Interviewer: What surface does this minibinder cover on its target, the Cyclic-phosphate processing Receiver domain-containing protein from Acidobacteriota?

Designer: A largely nonpolar patch of helices and loops, with charged groups alongside. All the structures and binding outcomes here are computational predictions, and none has been measured.

Interviewer: The target sequence is: MTERILIVEDDEGRCNWFRAQLLNYELDITCDVTEAICWLKERDYRVIFLDHDLVTEQYEATDFDDERTGYAVAQWLAAHPEYQREAEIVIHSLNYPGAERMLRVLQESGRQARHIPFTTLMMDPPL

The starting binder is: LSRRWSEEEFRRAAEKVADWLLEQYPDASEEELIEKLDYEMSAEQPGYGVDEIARERYREFRRR

Predicted structure:
Amino acid sequence: MTERILIVEDDEGRCNWFRAQLLNYELDITCDVTEAICWLKERDYRVIFLDHDLVTEQYEATDFDDERTGYAVAQWLAAHPEYQREAEIVIHSLNYPGAERMLRVLQESGRQARHIPFTTLMMDPPL
Amino acid sequence: LSRRWSEEEFRRAAEKVADWLLEQYPDASEEELIEKLDYEMSAEQPGYGVDEIARERYREFRRR
């Protein structure tokens, strides 16, 4: 049985990195919050990798639309504990304030969540 | 949340990230590599410079 991993990320270079590192898994990769949540309702994941910043424009401006960042996915998971009960959640964002918000909401809901910045993943690959 | 890297650990990571960036963006200019590397490394330990590392890895990549 091949395990699944969800990767919420908008950077193609990072997506290529995940594909190269996780060859033995089925990978679902998206930068779209709605699609991520749809898959979370339909599929079981061993690990869920969440970035915070999902569009280039959000890196350059104050982000007032939490509904289009990885925070929205984290918030949904926290609000729906019946889904993905055994999944580990890895926040790989380099946006430390955003990662702290995501980590807090997930851990307060009882989820297995860690912040592992992407550069740390590259130096010590998971799985 | 954050992990502290020694200067040697930072250099090693920055070199690996720079090589990876060049593989993903082989047409990047030296300045584009510096910008991308600075972005990737800044959140880990802001304040360490990446310019010299990026230039060294760029020259090595172009020698191929």
């Amino acid at each position: 049985m091949t395990e699944r991993i969800l990767i919420v990320e908008d950077d193609e270079g990072r997506c290529n990195w995940f594909r190269a590192q996780l060859l033995n898994y089925e990978l679902d990769i998206t930068c779209d919050v709605t699609e991520a949540i749809c898959w979370l309702k339909e599929r079981d994941y061993r690990v869920i990798f969440l970035d915070h910043d999902l569009v280039t424009e959000q890196y350059e401006a104050t982000d007032f639309d939490d509904e289009r960042t990885g925070y929205a996915v984290a918030q949904w998971l926290a609000a729906h504990p019946e889904y993905q009960r055994e999944a580990e959640i890895v926040i790989h964002s380099l946006n430390y304030p955003g990662a702290e918000r995501m980590l807090r909401v997930l851990q307060e809901s009882g989820r297995q969540a860690r912040h592992i910045p992407f550069t740390t993943l590259m130096m010590d690959p998971p799985l | 949340l954050s992990r502290r890297w020694s200067e040697e650990e930072f250099r090693r990571a920055a070199e690996k990230v720079a090589d990876w960036l060049l593989e993903q963006y082989p047409d990047a200019s030296e300045e584009e590599l510096i910008e991308k590397l600075d972005y990737e490394m800044s959140a880990e330990q802001p304040g360490y410079g990446v310019d010299e590392i990026a230039r060294e890895r760029y020259r090595e990549f172009r020698r191929r």

How do they meet?

Designer: On the binder's first helix, W20 rests against target G13, R14, W17, F118 and M122, while A13, K16 and V17 cover target M122 and M123. On its second helix, E40 forms a salt bridge with target R14, and the following loop reaches target L94, Y96 and T119. Each variant is compared with the parent, the best design so far.

Interviewer: Assess whether A13H+Y25M damages binding.

Designer: It does; predicted binding suffers, and no reliable pose emerges. In the parent, A13 touches target M123 and Y25 hydrogen-bonds to target D11. Histidine needs more room than alanine, and methionine lacks tyrosine's hydroxyl, so either could be responsible.

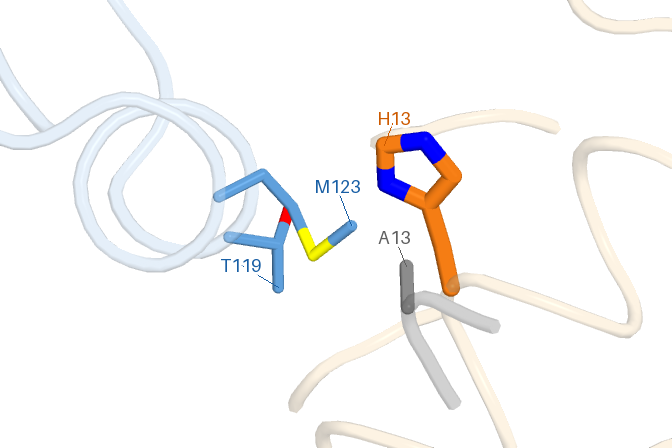
A13H near target T119 and M123, with the old side chain gray, the new one orange and target residues blue. Each close-up shows one of several predicted models, with close polar atoms joined by dashes; the discussion ignores those that don't recur across predictions.

Interviewer: Does V17E+W20F reduce the binder's hold?

Designer: Yes, the predicted hold is greatly reduced, with no trustworthy pose. Phenylalanine may cover less of the patch that W20 spans, and glutamate puts a charge where valine meets the greasy target M122.

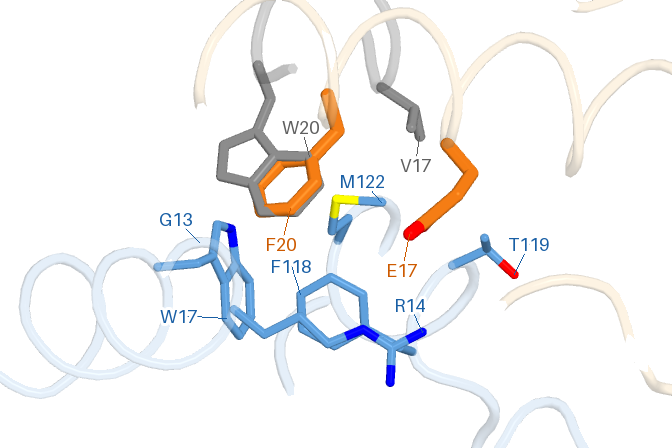
W20F and V17E beside target G13, R14, W17, F118 and M122.

Interviewer: What verdict would you give A13E+K16E?

Designer: Unfavourable; computed binding goes down sharply, and the placement is uncertain. Both parent residues touch target M123, a poor partner for carboxylates. Glutamate also cannot donate the hydrogen bond that K16 gives to the backbone of target M122.

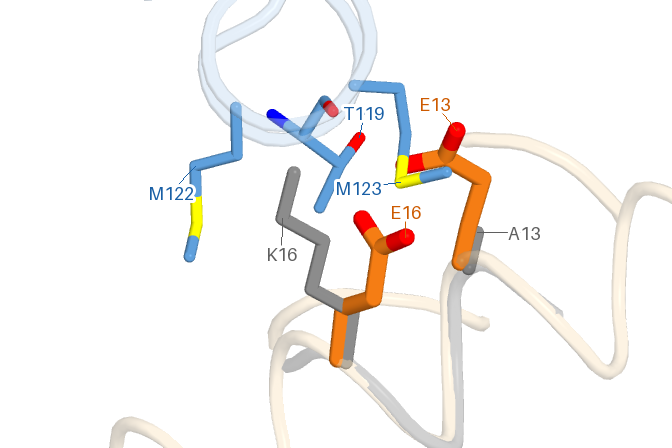
K16E and A13E overlaid on the parent's pose, near target T119, M122 and M123.

Interviewer: I'm deciding whether to order A13Y+K16Y. Is it better or worse than the parent?

Designer: Much worse; predicted binding drops, without a dependable pose. Aromatic rings often suit methionine, but these sit a helical turn apart and may crowd target M122 and M123.

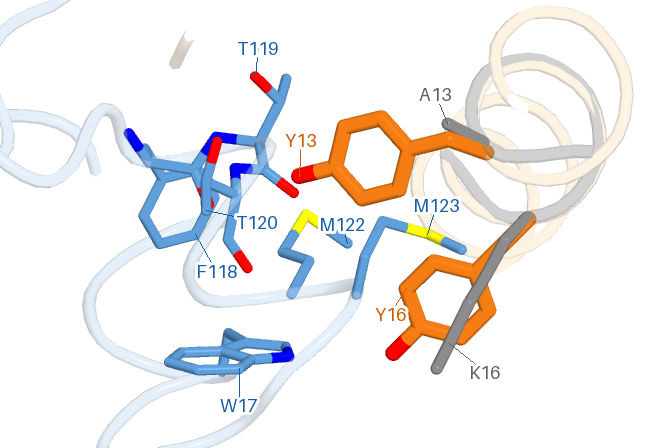
K16Y and A13Y overlaid on the parent's pose, near target F118, M122 and M123.

Interviewer: Assess whether W5D+W20S harms binding.

Designer: It does; modelled binding suffers badly, and no clear pose remains. The parent's W5 lies against target T119 and M123, and W20 covers the nonpolar patch. Small polar replacements presumably leave both sites exposed.

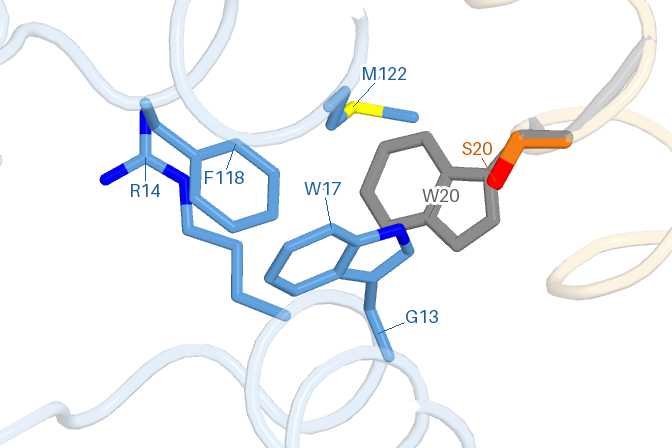
W20S overlaid on the parent's pose, beside target G13, R14, W17, F118 and M122.

Interviewer: Does R4N+E40Y loosen the hold?

Designer: No, the predicted hold becomes far firmer, and this is the new parent. Y40 trades the salt bridge with target R14 for a hydrogen bond and adds packing against target L94 and T119. Binder E44 gains a hydrogen bond to target Y96, though W5 leaves target T119 and A43 stops packing against Y96. Position 4 makes no lasting contact either way, so tyrosine, with its ring and polar tip, is the likelier cause.

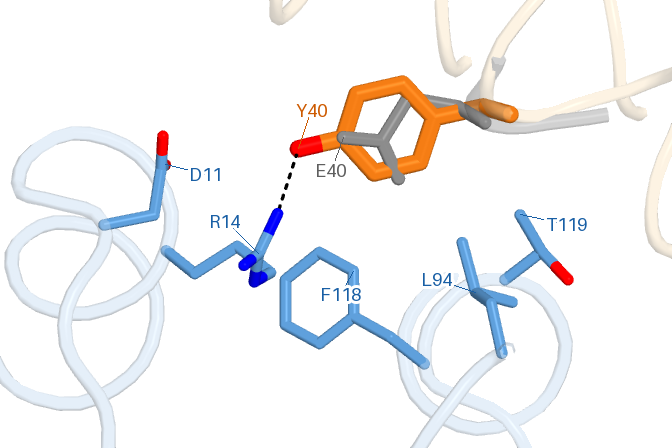
E40Y among target D11, R14, L94, F118 and T119.

Interviewer: Your verdict on A13Q+W20T?

Designer: Unfavourable; predicted binding falls steeply. Q13 still touches target M123, but T20 keeps only M122 from tryptophan's broad footprint. Binder K16 moves its hydrogen bond to the backbone of target M123, while Q24 and E44 lose theirs to target N16 and Y96. The uncovered patch probably matters most.

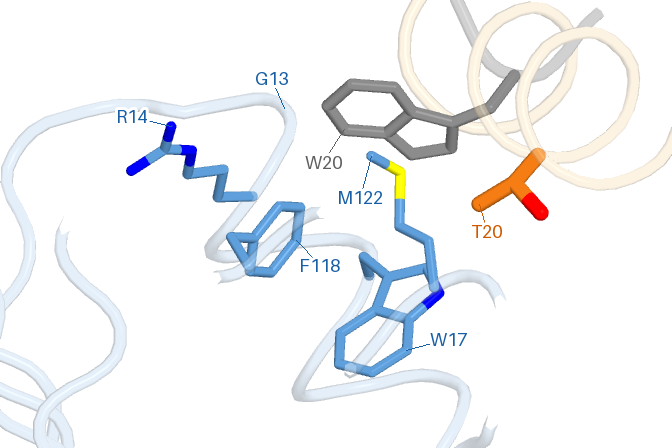
W20T facing target G13, R14, W17, F118 and M122.

Interviewer: Would Q24L+A43G be a better or worse order than the parent?

Designer: Better; predicted binding improves, and both changes carry forward. L24 gives up glutamine's hydrogen bond to target N16 but stays against G13, where the lack of a side chain may welcome a nonpolar cover. G43 loses alanine's contact with target L94 and only grazes Y96. Binder Y40 exchanges packing on target T119 for a backbone hydrogen bond, and E44 loses its bond to T119. These trades don't clearly explain the gain.

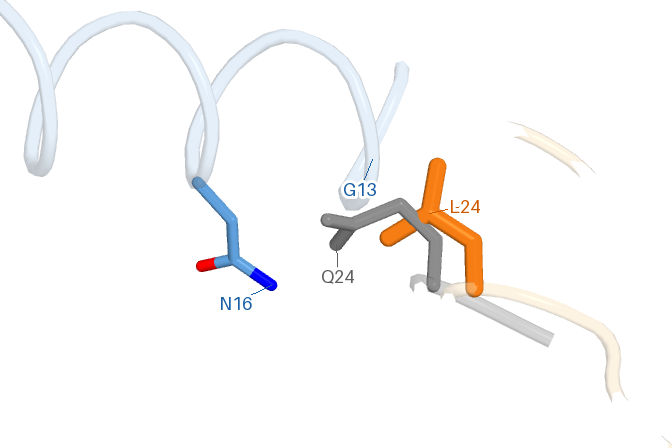
Q24L next to target G13 and N16.

Interviewer: Assess whether L1K+E44D damages binding.

Designer: It doesn't; computed binding is stable, and the parent stays. L1 only brushes target Y96, and K1 has no consistent contact. E44 by now merely skims target Y96, P117, T119 and T120, so shortening it to reach only Y96 probably sacrifices little.

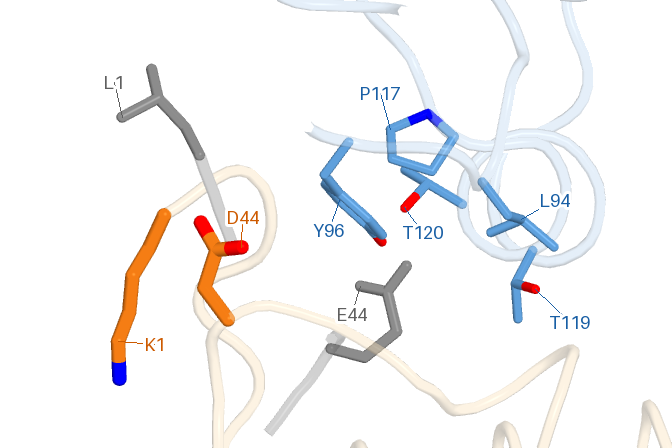
L1K and E44D with target Y96, P117, T119 and T120.

Interviewer: Does L1K+R12K weaken the hold?

Designer: No, the predicted hold is essentially unaffected. Here K1 grazes target R114 and T120 instead of Y96, and K12 keeps arginine's charge and faint contact with target M123. Both positions look peripheral.

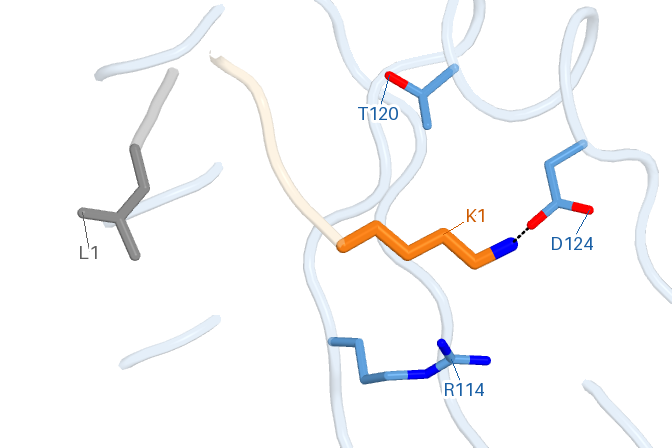
L1K near target R114, T120 and D124, with the parent overlaid on the variant's pose.

Interviewer: How would you judge V17K+L24Y?

Designer: Unfavourable; modelled binding goes far down, with no convincing pose. V17 lightly touches target T119 and M122, where a long charged chain may fit poorly. Tyrosine could also be too bulky for leucine's place against target G13.

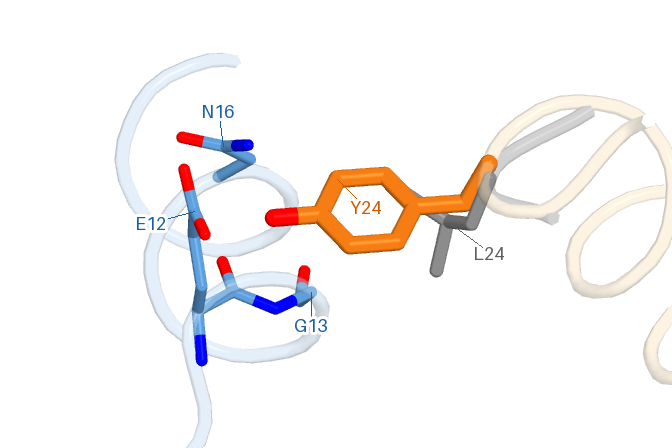
L24Y overlaid on the parent's pose, near target E12, G13 and N16.

Interviewer: Before I order R3L+Y40F, how does it compare?

Designer: Much worse; predicted binding drops. F40 retains the packing on target L94 and F118 and the backbone bond to T119, but loses both its hydrogen bond and its packing with R14. That suggests the hydroxyl matters, although L3 also loses arginine's glancing contacts with target T120 and D124.

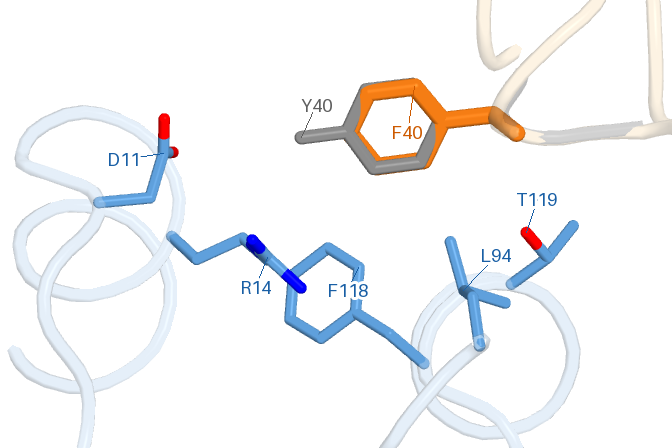
Y40F among target D11, R14, L94, F118 and T119.

Interviewer: Assess whether Y39R+Y40E hurts binding.

Designer: It does; predicted binding suffers heavily, and the pose is unresolved. Both parent tyrosines lean on target L94, and Y40 also covers F118. Charged replacements probably suit that nonpolar surface poorly.

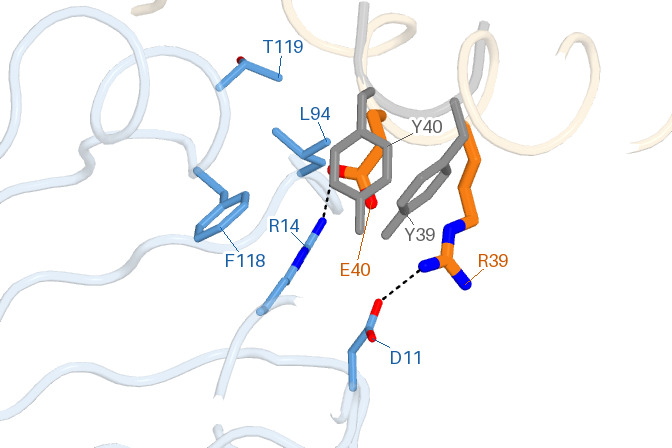
Y40E and Y39R near target D11, R14, L94 and F118.

Interviewer: Does A13L+Y39R reduce the hold?

Designer: Yes, the computed hold is much weaker. L13 reaches target T119 as well as M123, but R39 lets go of target L94. Binder K16 and Y40 lose their hydrogen bonds to target M122 and T119, though E44 regains one to T119. Leucine may nudge the helix aside, or the missing ring may be the main cost.

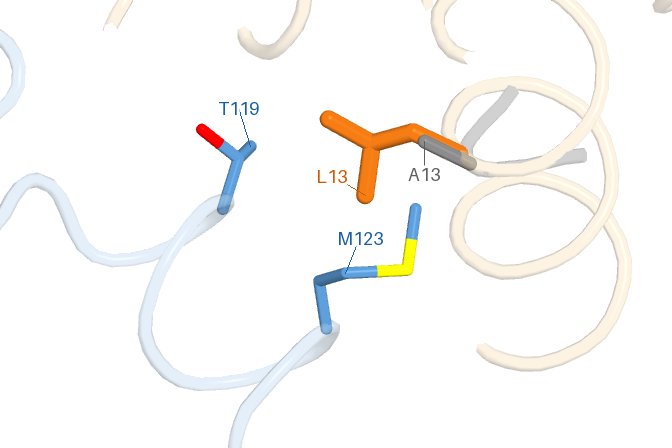
A13L against target T119 and M123.

Interviewer: What's the verdict on K16R+E44R?

Designer: Neutral; predicted binding is flat, so the parent stays. R16 still lies against target M123 but lacks lysine's bond to the M122 backbone, suggesting that bond is dispensable. R44, despite its reversed charge, just skims target Y96 and T120, much as glutamate does.

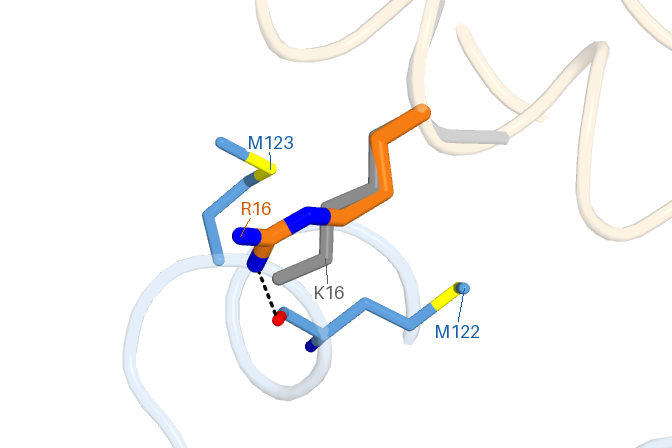
K16R beside target M122 and M123.

Interviewer: I'm considering ordering W20L+G43W. Better or worse?

Designer: Far worse; expected binding drops, and the binder shifts. L20 retains only target M122, so nonpolar character alone seems insufficient there. W43 finds target L94 and N95, and binder Y25 bonds to target D11, but A13 comes off target M123 and K16 loses its bond to M122. The new tryptophan may itself contribute to the shift.

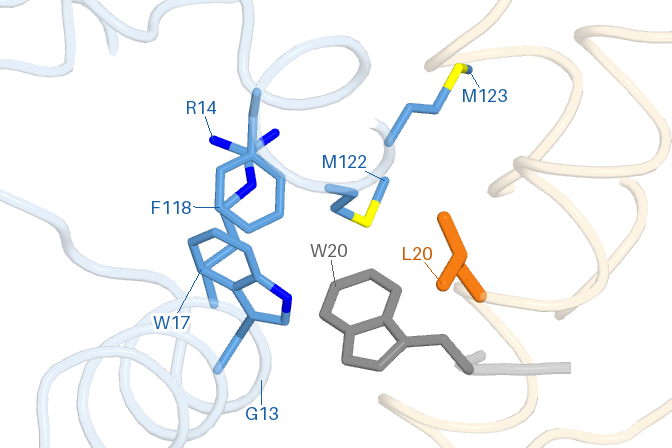
W20L facing target G13, R14, W17, F118 and M122.

Interviewer: Assess whether E9R+E44L damages binding.

Designer: It doesn't; predicted binding improves, making this the parent. E9 has no stable contact, whereas R9 lies along target M123 and forms a salt bridge with D124. L44 settles against target T119, replacing glutamate's faint contacts, while binder K16 stops packing on target M123. Charge pairing and nonpolar packing could both contribute.

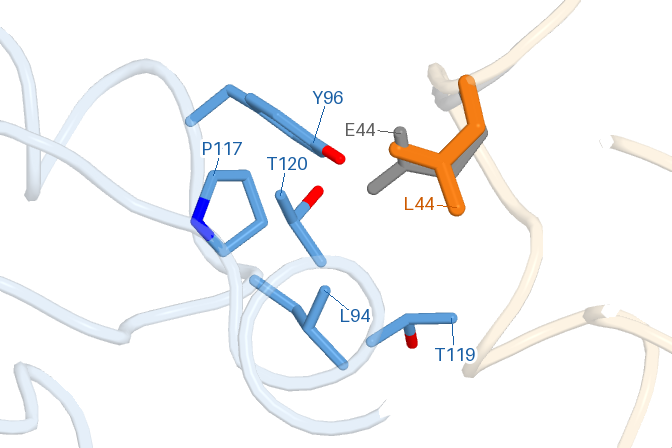
E44L near target Y96, P117, T119 and T120.

Interviewer: On this parent, does Y39R+Y40E reduce the hold?

Designer: Yes, the predicted hold is greatly reduced. E40 forms a salt bridge with target R14, but sits near the like-charged D11 and loses the packing on L94 and F118. R39 hardly reaches target L94, and binder W5 and R9 slip off target M123. The salt bridge apparently cannot repay those losses.

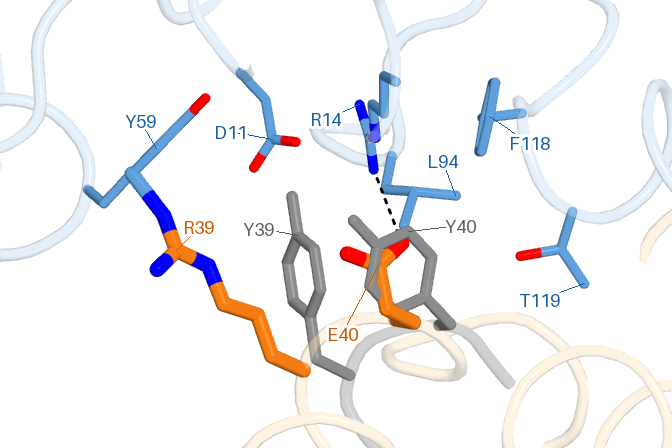
Y40E and Y39R among target D11, R14, L94, F118 and T119.

Interviewer: And your verdict on A13R+Y39F?

Designer: Unfavourable; computed binding falls a long way, with no credible pose. Arginine may not fit where alanine meets target M123. Phenylalanine keeps a ring for target L94 and seems the milder change, but this pair cannot separate them.

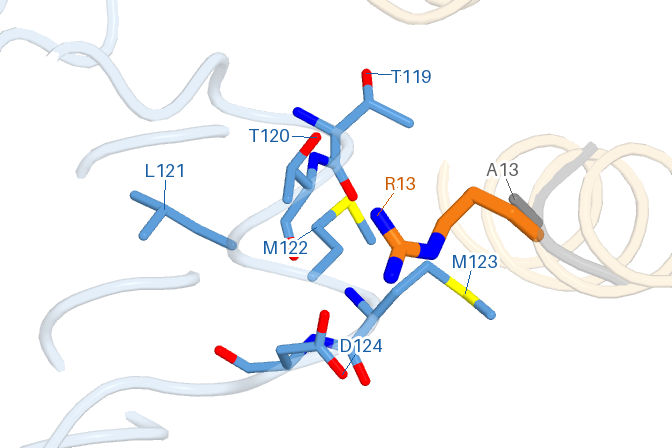
A13R overlaid on the parent's pose, near target T119, M122, M123 and D124.

Interviewer: Which design comes out best overall?

Designer: The one carrying R4N+E9R+Q24L+E40Y+A43G+E44L, predicted to bind far better than the start, with a confidently modelled interface.

Its sequence is: LSRNWSEERFRRAAEKVADWLLELYPDASEEELIEKLDYYMSGLQPGYGVDEIARERYREFRRR

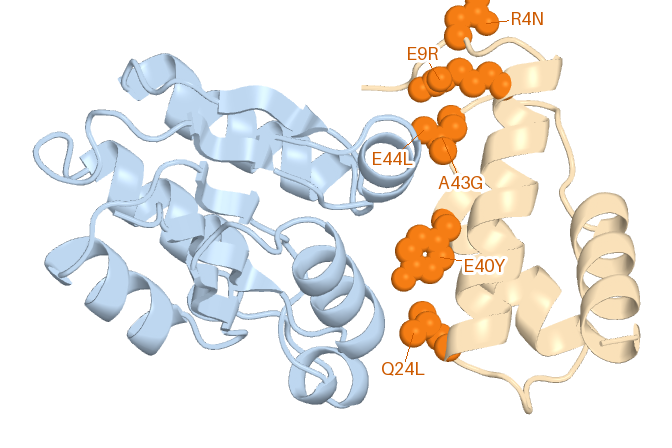
The final complex, with the target pale blue, the binder pale orange and side chains that differ from the start as orange spheres.

Interviewer: So what does this target want from a binder?

Designer: The predictions favour aromatic anchors: tryptophan at binder position 20, spanning target G13, R14, W17, F118 and M122, and tyrosine at 40, covering L94 and F118 while hydrogen-bonding to R14. Binder Y39 adds a ring against target L94, and W5 and a small A13 meet target M123. Around these, they favour leucine at 24 over target G13, leucine at 44 against target T119, arginine at 9 for target D124, and glycine at 43. Binder positions 1 and 12 appear tolerant of the changes tried.

Because the changes come in pairs, each preference is an inference. The predictions argue against shrinking position 20, enlarging 13, placing a charge at 17 or 39, and stripping 40 of its ring or hydroxyl.